The target was a right-handed parallel beta-helix repeat-containing protein from Haladaptatus, possibly a single domain of it. The binder was a 93-residue helical minibinder. Every structure and every statement about binding here comes from computational prediction rather than measurement.

Target sequence: MINASHVTVNGSGHTIKGRGVTDTTGVLVDNASGVSDVTIHSVRVVRWNRAIHVSNASSVTVRNVSAVRSTEGITVWNSSNVSIEHSRSARNLFGILVDNRSENVDYSTLHYYENQLNSTRGRGQVSS

Starting design: MSLEELFEELKKAFDKLKEKDSPEERNEIKKILKKLIKVIEEIIKNNPDAESFVRLKDFMKRVLDVPDDIFKNIASKAVEALKRVLEKEKEKQ

Predicted structure:
Amino acid sequence: MINASHVTVNGSGHTIKGRGVTDTTGVLVDNASGVSDVTIHSVRVVRWNRAIHVSNASSVTVRNVSAVRSTEGITVWNSSNVSIEHSRSARNLFGILVDNRSENVDYSTLHYYENQLNSTRGRGQVSS
Amino acid sequence: MSLEELFEELKKAFDKLKEKDSPEERNEIKKILKKLIKVIEEIIKNNPDAESFVRLKDFMKRVLDVPDDIFKNIASKAVEALKRVLEKEKEKQ
């Protein structure tokens, strides 16, 4: 869990693998009082309920990540100014979910592969 | 009730929620989701490799706990996900 502002998390190309258990999260950004200025990069997150979950946050960058074989690949919840860059969401129920409270969420360089649903508005790129 | 019959009930209940977003309409959807979860759990029990159904069940449980102000938004995604899973099952035939 990342619950502090001004944090950079470098996964160094490592894989964080879960067991697909209900209500588990691979990488969580959240704080009820708000979190700002967080970067997560260079990590694969595999087989979680929620692979990458950004909640109650602002100014978040998710770069060069893969969210794979989860229920929710990438979720953005009640957050603003979120950029998902050069990342992949594959073999999930949802490639990306963005709730209607979130604002200015850019996932135009998110690549999808074999999700049941890529996104609700068709943004991002379909890839292999 | 079958999965397809419950899907039709869910669609009807969601149409009513879109017309009037009230506690009563939200509770009706929650009742249908609980029935769906039970049916899906039986499907999983008979086919433990059914990953799409496991994920669908997990998402339906999440919808039951979302705040009221986003319930319609998130419930609509459950309707879409169930629709997609049912479509994929037909394609296997």

The site combined strand residues of the target, including Trp77, Leu97 and Thr120, with loops bearing Arg69, Glu72, Leu93, Phe94, Arg101 and Gln116. The binder faced it with its third and fourth helices. Each trial altered the template, meaning the best design so far, and was compared with it.

The first trial combined R55F and N73Q, and predicted binding was much weaker. On the binder's third helix, Arg55 had hydrogen-bonded to the backbone of target Ser70, and on the fourth, Asn73 had done the same with target Asn100. The variant had no reliable pose, so neither change could be singled out.

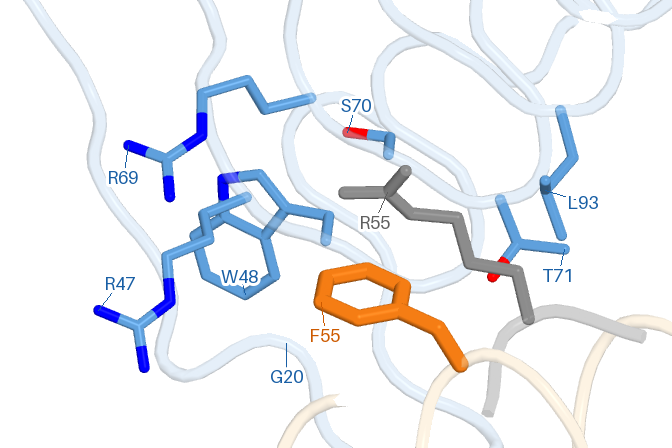
R55F near target Arg69, Ser70, Thr71 and Leu93, with the old side chain gray, the new one orange and target residues blue. These views use one predicted model apiece and draw its polar contacts as dashes; the text counts only contacts that most of the models share.

E51N, F59S and R84I together were also expected to give a much weaker binder. Binder Glu51 had formed a salt bridge with target Arg69, Phe59 had rested on target Phe94 and Leu97, and Arg84 had bonded to the backbone of target Gln116. Losing a charge pair and an aromatic ring could both have mattered, but no dependable complex emerged.

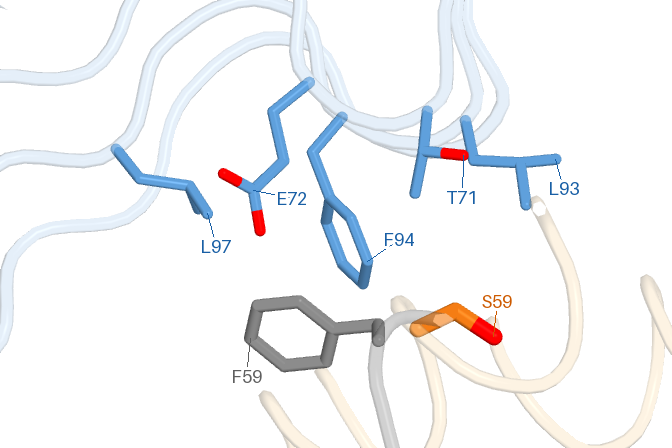
F59S beside target Leu93, Phe94 and Leu97.

With L56I, R62V and I74R, predicted binding again fell sharply. Binder Leu56 had only grazed target Leu93, but Arg62 had paired with target Glu72, and Ile74 had lain against target Trp77. Valine could not keep the salt bridge, and arginine brought charge to a hydrophobic contact, either of which might explain the uncertain docking.

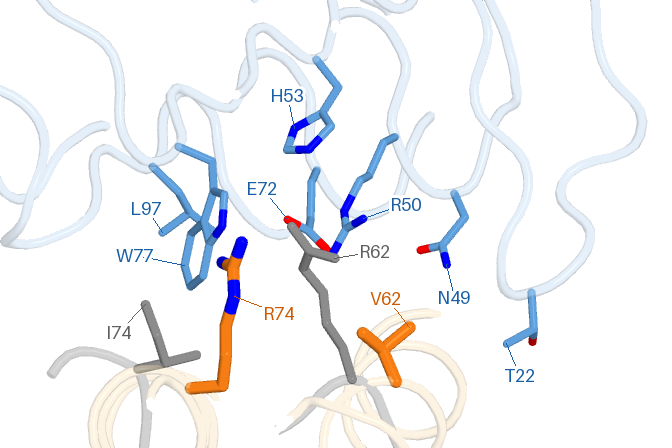
R62V and I74R with target Arg50, Glu72 and Trp77.

The pair S52P and R84V was expected to make a stronger binder and became the template. Binder Ser52 and Arg84 had both hydrogen-bonded to target Gln116. Now Pro52 packed against that glutamine, while Val84 kept only the contact with target Leu117. Compact nonpolar groups seemed to suit this loop, although the two contributions were not separated.

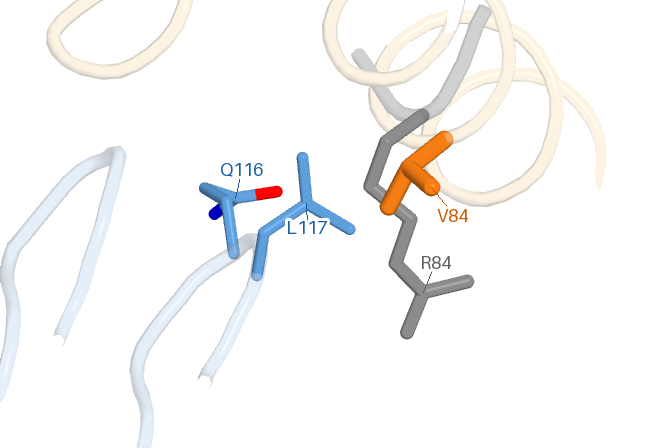
R84V beside target Gln116 and Leu117.

N73Q alone left predicted binding essentially unchanged and was not kept. The longer amide retained the bond to the backbone of target Asn100, added one to that of Val98 and touched Asp99. Binder Lys77 meanwhile lost its hydrogen bond to target Thr120, perhaps offsetting the gain.

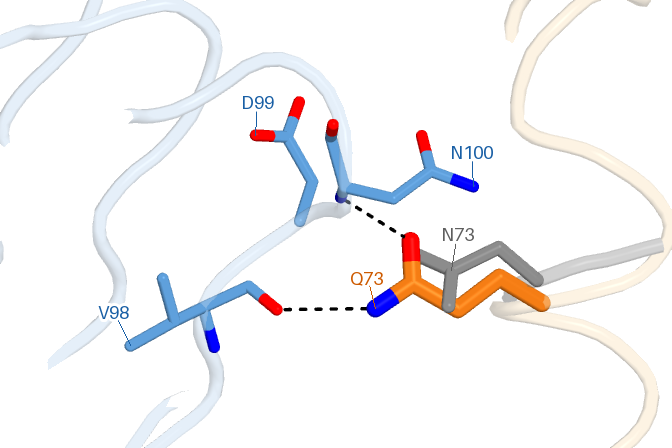
N73Q with target Val98, Asp99 and Asn100.

K88E made predicted binding much weaker, with no trustworthy pose. Binder Lys88, on the fourth helix, had only brushed target Asn115 and Gln116 in this template. So slight a contact did not explain the cost of reversing its charge.

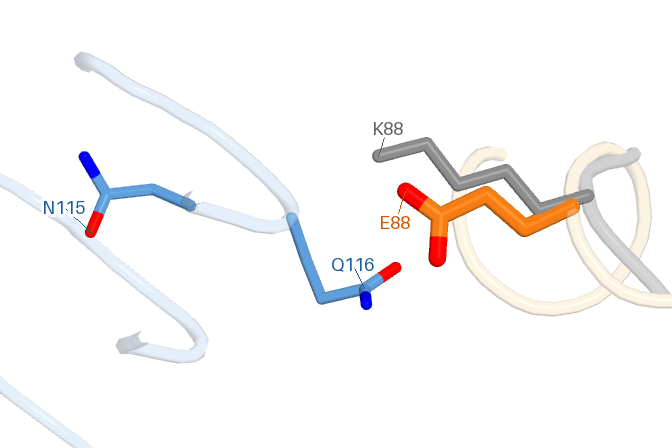
K88E, overlaid on the template's pose, near target Asn115 and Gln116.

The variant carrying L56P and A81M was likewise expected to be a far weaker binder. Proline at position 56 may have disrupted the third helix. Binder Ala81 had sat against target Leu93 and Phe94, where methionine may have lacked room, but no credible complex was available to distinguish these explanations.

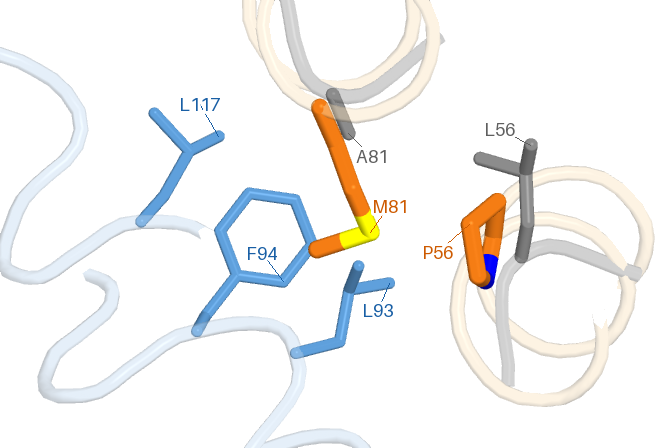
A81M and L56P, overlaid on the template's pose, near target Leu93, Phe94 and Leu117.

Combining N73Q with K77F gave about the same predicted binding, and the template stood. Binder Phe77 kept the lysine's packing on target Phe94, Leu97 and Thr120 and reached Arg121 and Gly122, while Gln73 bonded to target Asn100. The wider coverage came at the cost of the hydrogen bond to Thr120 and of binder Val66's contact with target Trp77.

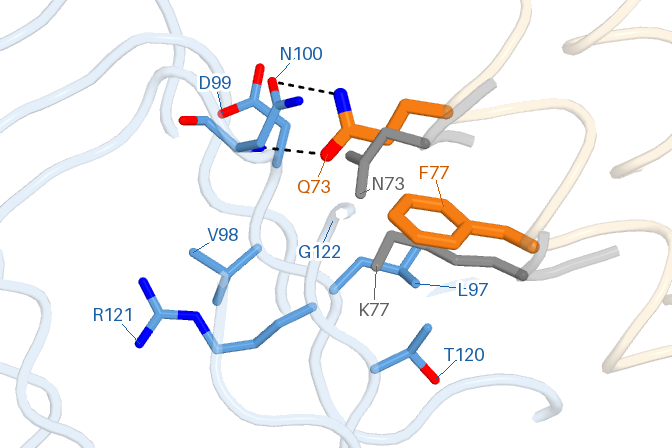
K77F and N73Q with target Leu97, Asn100, Thr120 and Gly122.

Predicted binding was much weaker after R62K and I70R, and the pose was unreliable. Lysine preserved the charge with which binder Arg62 had engaged target Glu72. Binder Ile70, however, had lain against target Trp77 and Arg101, so an arginine there may have been repelled by the latter.

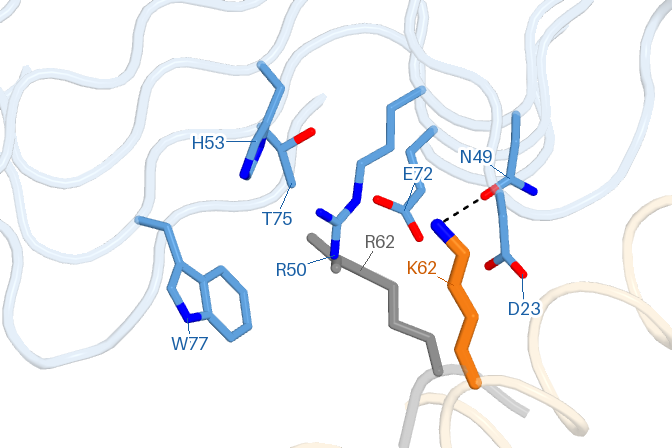
R62K near target Arg50, Glu72 and Trp77.

R55H with R62K was expected to yield a weaker binder. Binder His55 still touched target Ser70, Thr71 and Leu93, but lost the arginine's hydrogen bonds to the backbones of Arg69, Ser70 and Arg91. Binder Lys62 kept the salt bridge to target Glu72 but no longer packed on it or on Arg50. Both shorter side chains thus gave up contacts, and either could have been responsible.

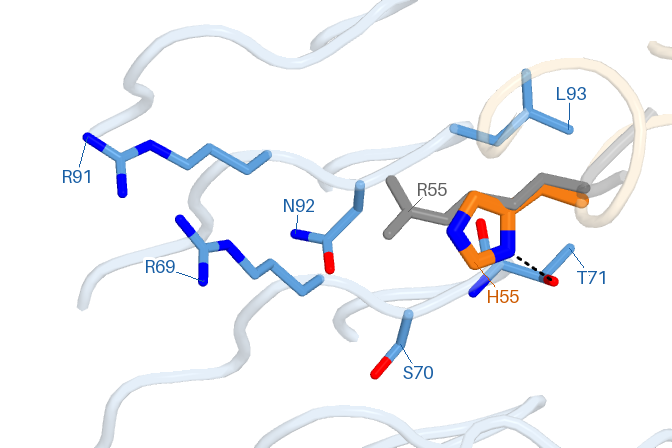
R55H with target Arg69, Ser70, Arg91 and Leu93.

On its own, F59Q greatly weakened predicted binding, leaving no convincing pose. Binder Phe59 had covered target Glu72, Phe94 and Leu97 from the third helix. A polar amide was presumably a poor substitute for a ring on this largely hydrophobic patch, as serine may have been earlier.

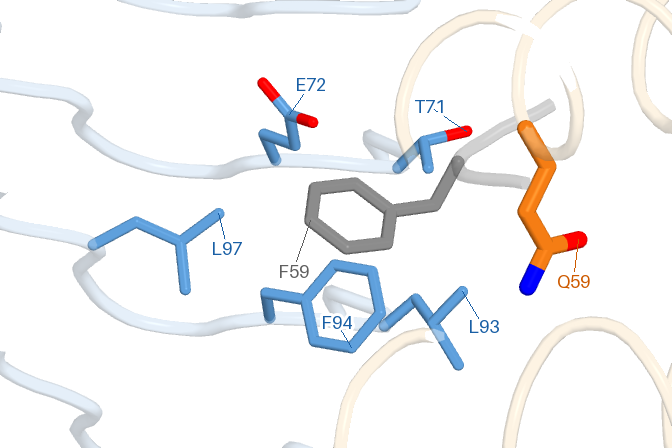
F59Q beside target Glu72, Phe94 and Leu97.

R55F by itself was expected to produce a stronger binder and was carried forward. The ring gave up the arginine's backbone hydrogen bonds but packed along target Arg69, Ser70, Thr71, Asn92 and Leu93, and removed a positive charge from beside Arg69. Binder Leu56 and Phe59 also closed onto target Leu93, and Val85 onto target Gln116, although Asp58 lost its bond to target Asn49. Since histidine had not helped when paired with R62K, hydrophobic packing may have counted for more than charge removal. The first trial had included this change on a different template and with N73Q, so context evidently mattered.

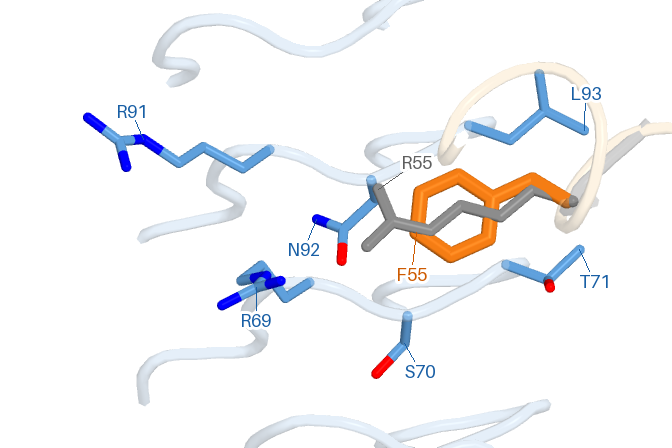
R55F with target Arg69, Ser70, Thr71, Asn92 and Leu93.

For K88L, predicted binding was much weaker and the docking uncertain. In this template, binder Lys88 hydrogen-bonded to the backbones of target Asn115 and Gln116. Neither leucine nor the glutamate tried earlier could donate such bonds, suggesting that this loop favored a long, positively charged donor.

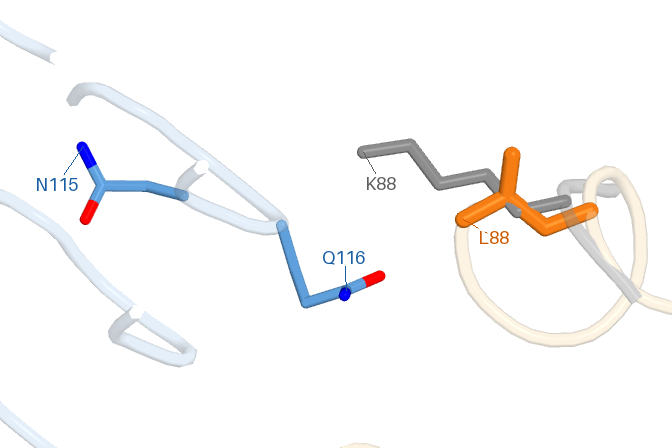
K88L, overlaid on the template's pose, near target Asn115 and Gln116.

E51D, E80P and A81D gave a design expected to be a much weaker binder, again without a reliable pose. Aspartate shortened binder residue 51's reach toward target Arg69. Proline replaced Glu80, which had touched target Leu117, and may have bent the fourth helix, while Asp81 put a charge where alanine had met target Leu93 and Phe94. Any of these could have contributed.

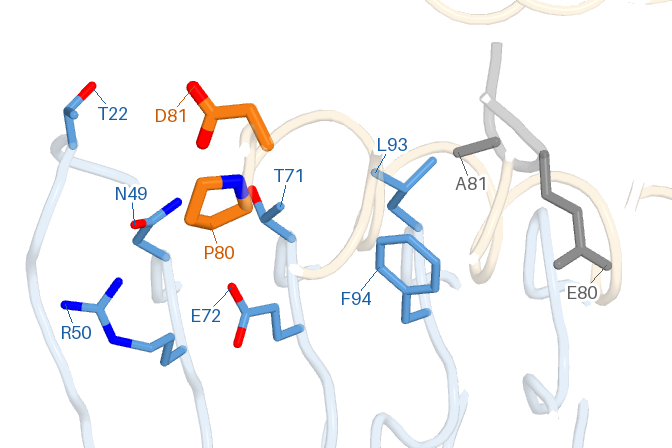
A81D and E80P, overlaid on the template's pose, with target Leu93 and Phe94.

A large drop in predicted binding also followed R62E and I70F. Binder Glu62 would have faced the like charge of target Glu72, formerly its salt-bridge partner, and Phe70 added bulk where isoleucine had met target Trp77 and Arg101. With no dependable complex, both explanations remained tentative.

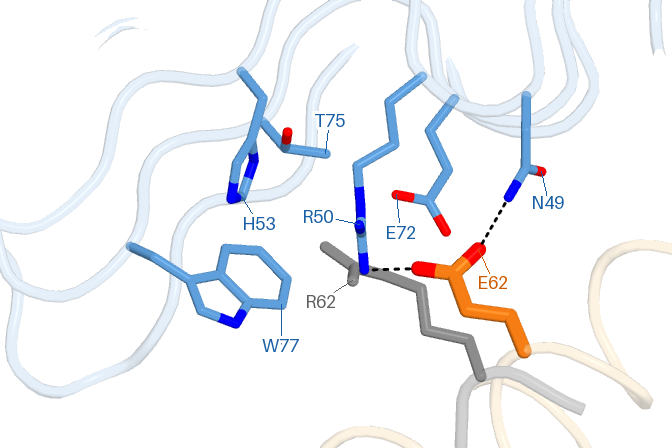
R62E near target Arg50, Glu72 and Trp77.

With I70E, N73Q and K77F, predicted binding was stronger, and this design became the template. Binder Glu70 exchanged the isoleucine's packing for a salt bridge with target Arg101, and Gln73 kept the bond to the backbone of target Asn100. Binder Phe77 spread across target Trp77, Phe94, Leu97 and Thr120 to Gly122, while Arg62 lost some packing but kept its salt bridge. The earlier neutral result for N73Q with K77F pointed to the new charge pair, but the template had since gained Phe55, so the credit remained uncertain.

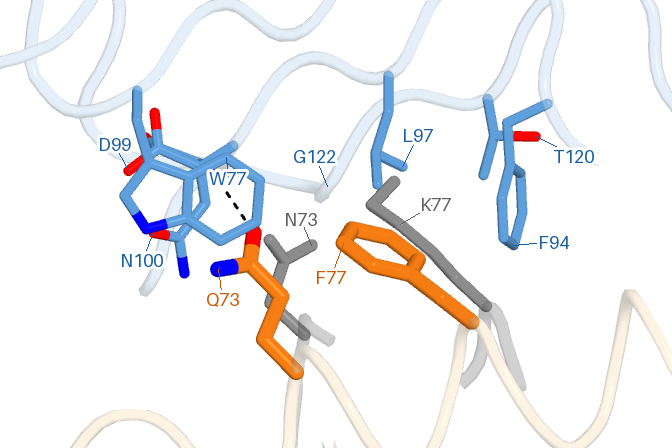
K77F and N73Q with target Trp77, Phe94, Leu97 and Asn100.

S76M made no appreciable difference to predicted binding and was not retained. Neither serine nor methionine at this position on the fourth helix made a lasting contact with the target.

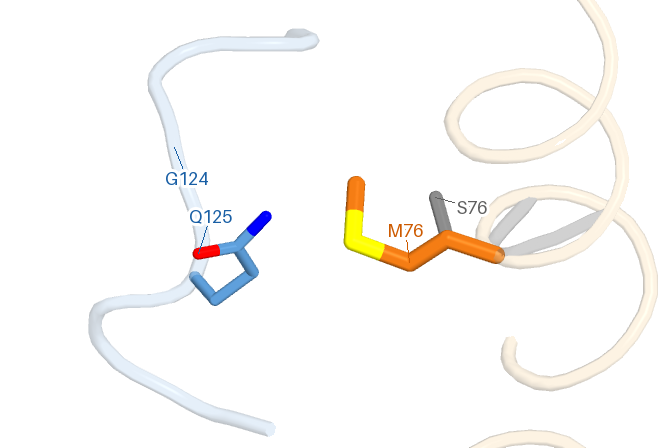
S76M with target Gly124 and Gln125.

Predicted binding was also about the same with D58N, so the aspartate stayed. Binder Asp58 had hydrogen-bonded to target Thr22, whereas asparagine rested against it and bonded to the backbone of target Gly20. One polar contact apparently stood in for another.

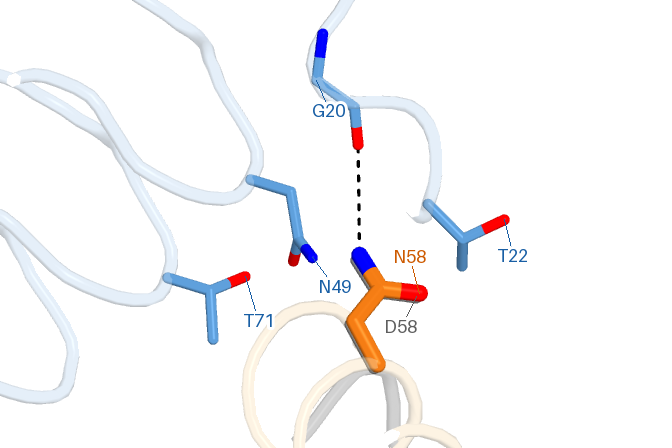
D58N near target Gly20 and Thr22.

The best design therefore carried S52P, R55F, I70E, N73Q, K77F and R84V. It was expected to be a much stronger binder than the starting design, and its interface was modelled with confidence.

Final design: MSLEELFEELKKAFDKLKEKDSPEERNEIKKILKKLIKVIEEIIKNNPDAEPFVFLKDFMKRVLDVPDDEFKQIASFAVEALKVVLEKEKEKQ

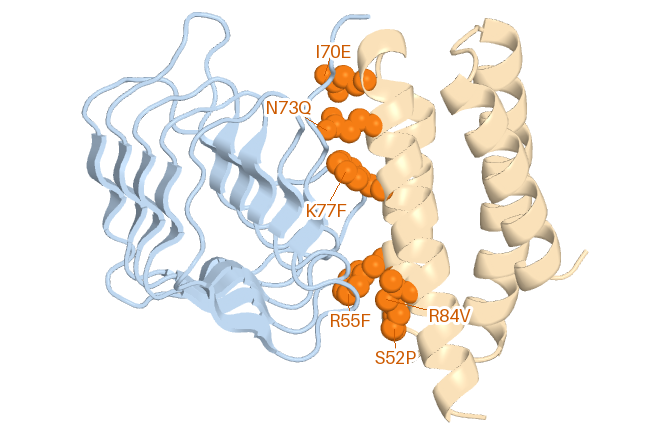
The final complex, with the target pale blue, the binder pale orange and the side chains that differ from the start shown as orange spheres.

Overall, the predictions favored a hydrophobic center on the binder, with Phe55, Phe59, Ile74, Phe77 and a small Ala81 covering target Trp77, Leu93, Phe94 and Leu97. Compact Pro52 and Val84 suited the target's Gln116 and Leu117. Around this center, the favored design paired binder Glu51, Arg62 and Glu70 with target Arg69, Glu72 and Arg101, respectively, and offered Lys88 to the backbone of target Asn115 and Gln116. Binder positions 58, 73 and 76 tolerated the alternatives tried singly. The predictions argued most directly against making Phe59 polar or replacing Lys88 with an acidic or aliphatic residue. Less certainly, because these changes came in combinations, they disfavored replacing Arg62, placing arginine at 70 or 74, adding bulk or charge at 81, and introducing proline at 56 or 80.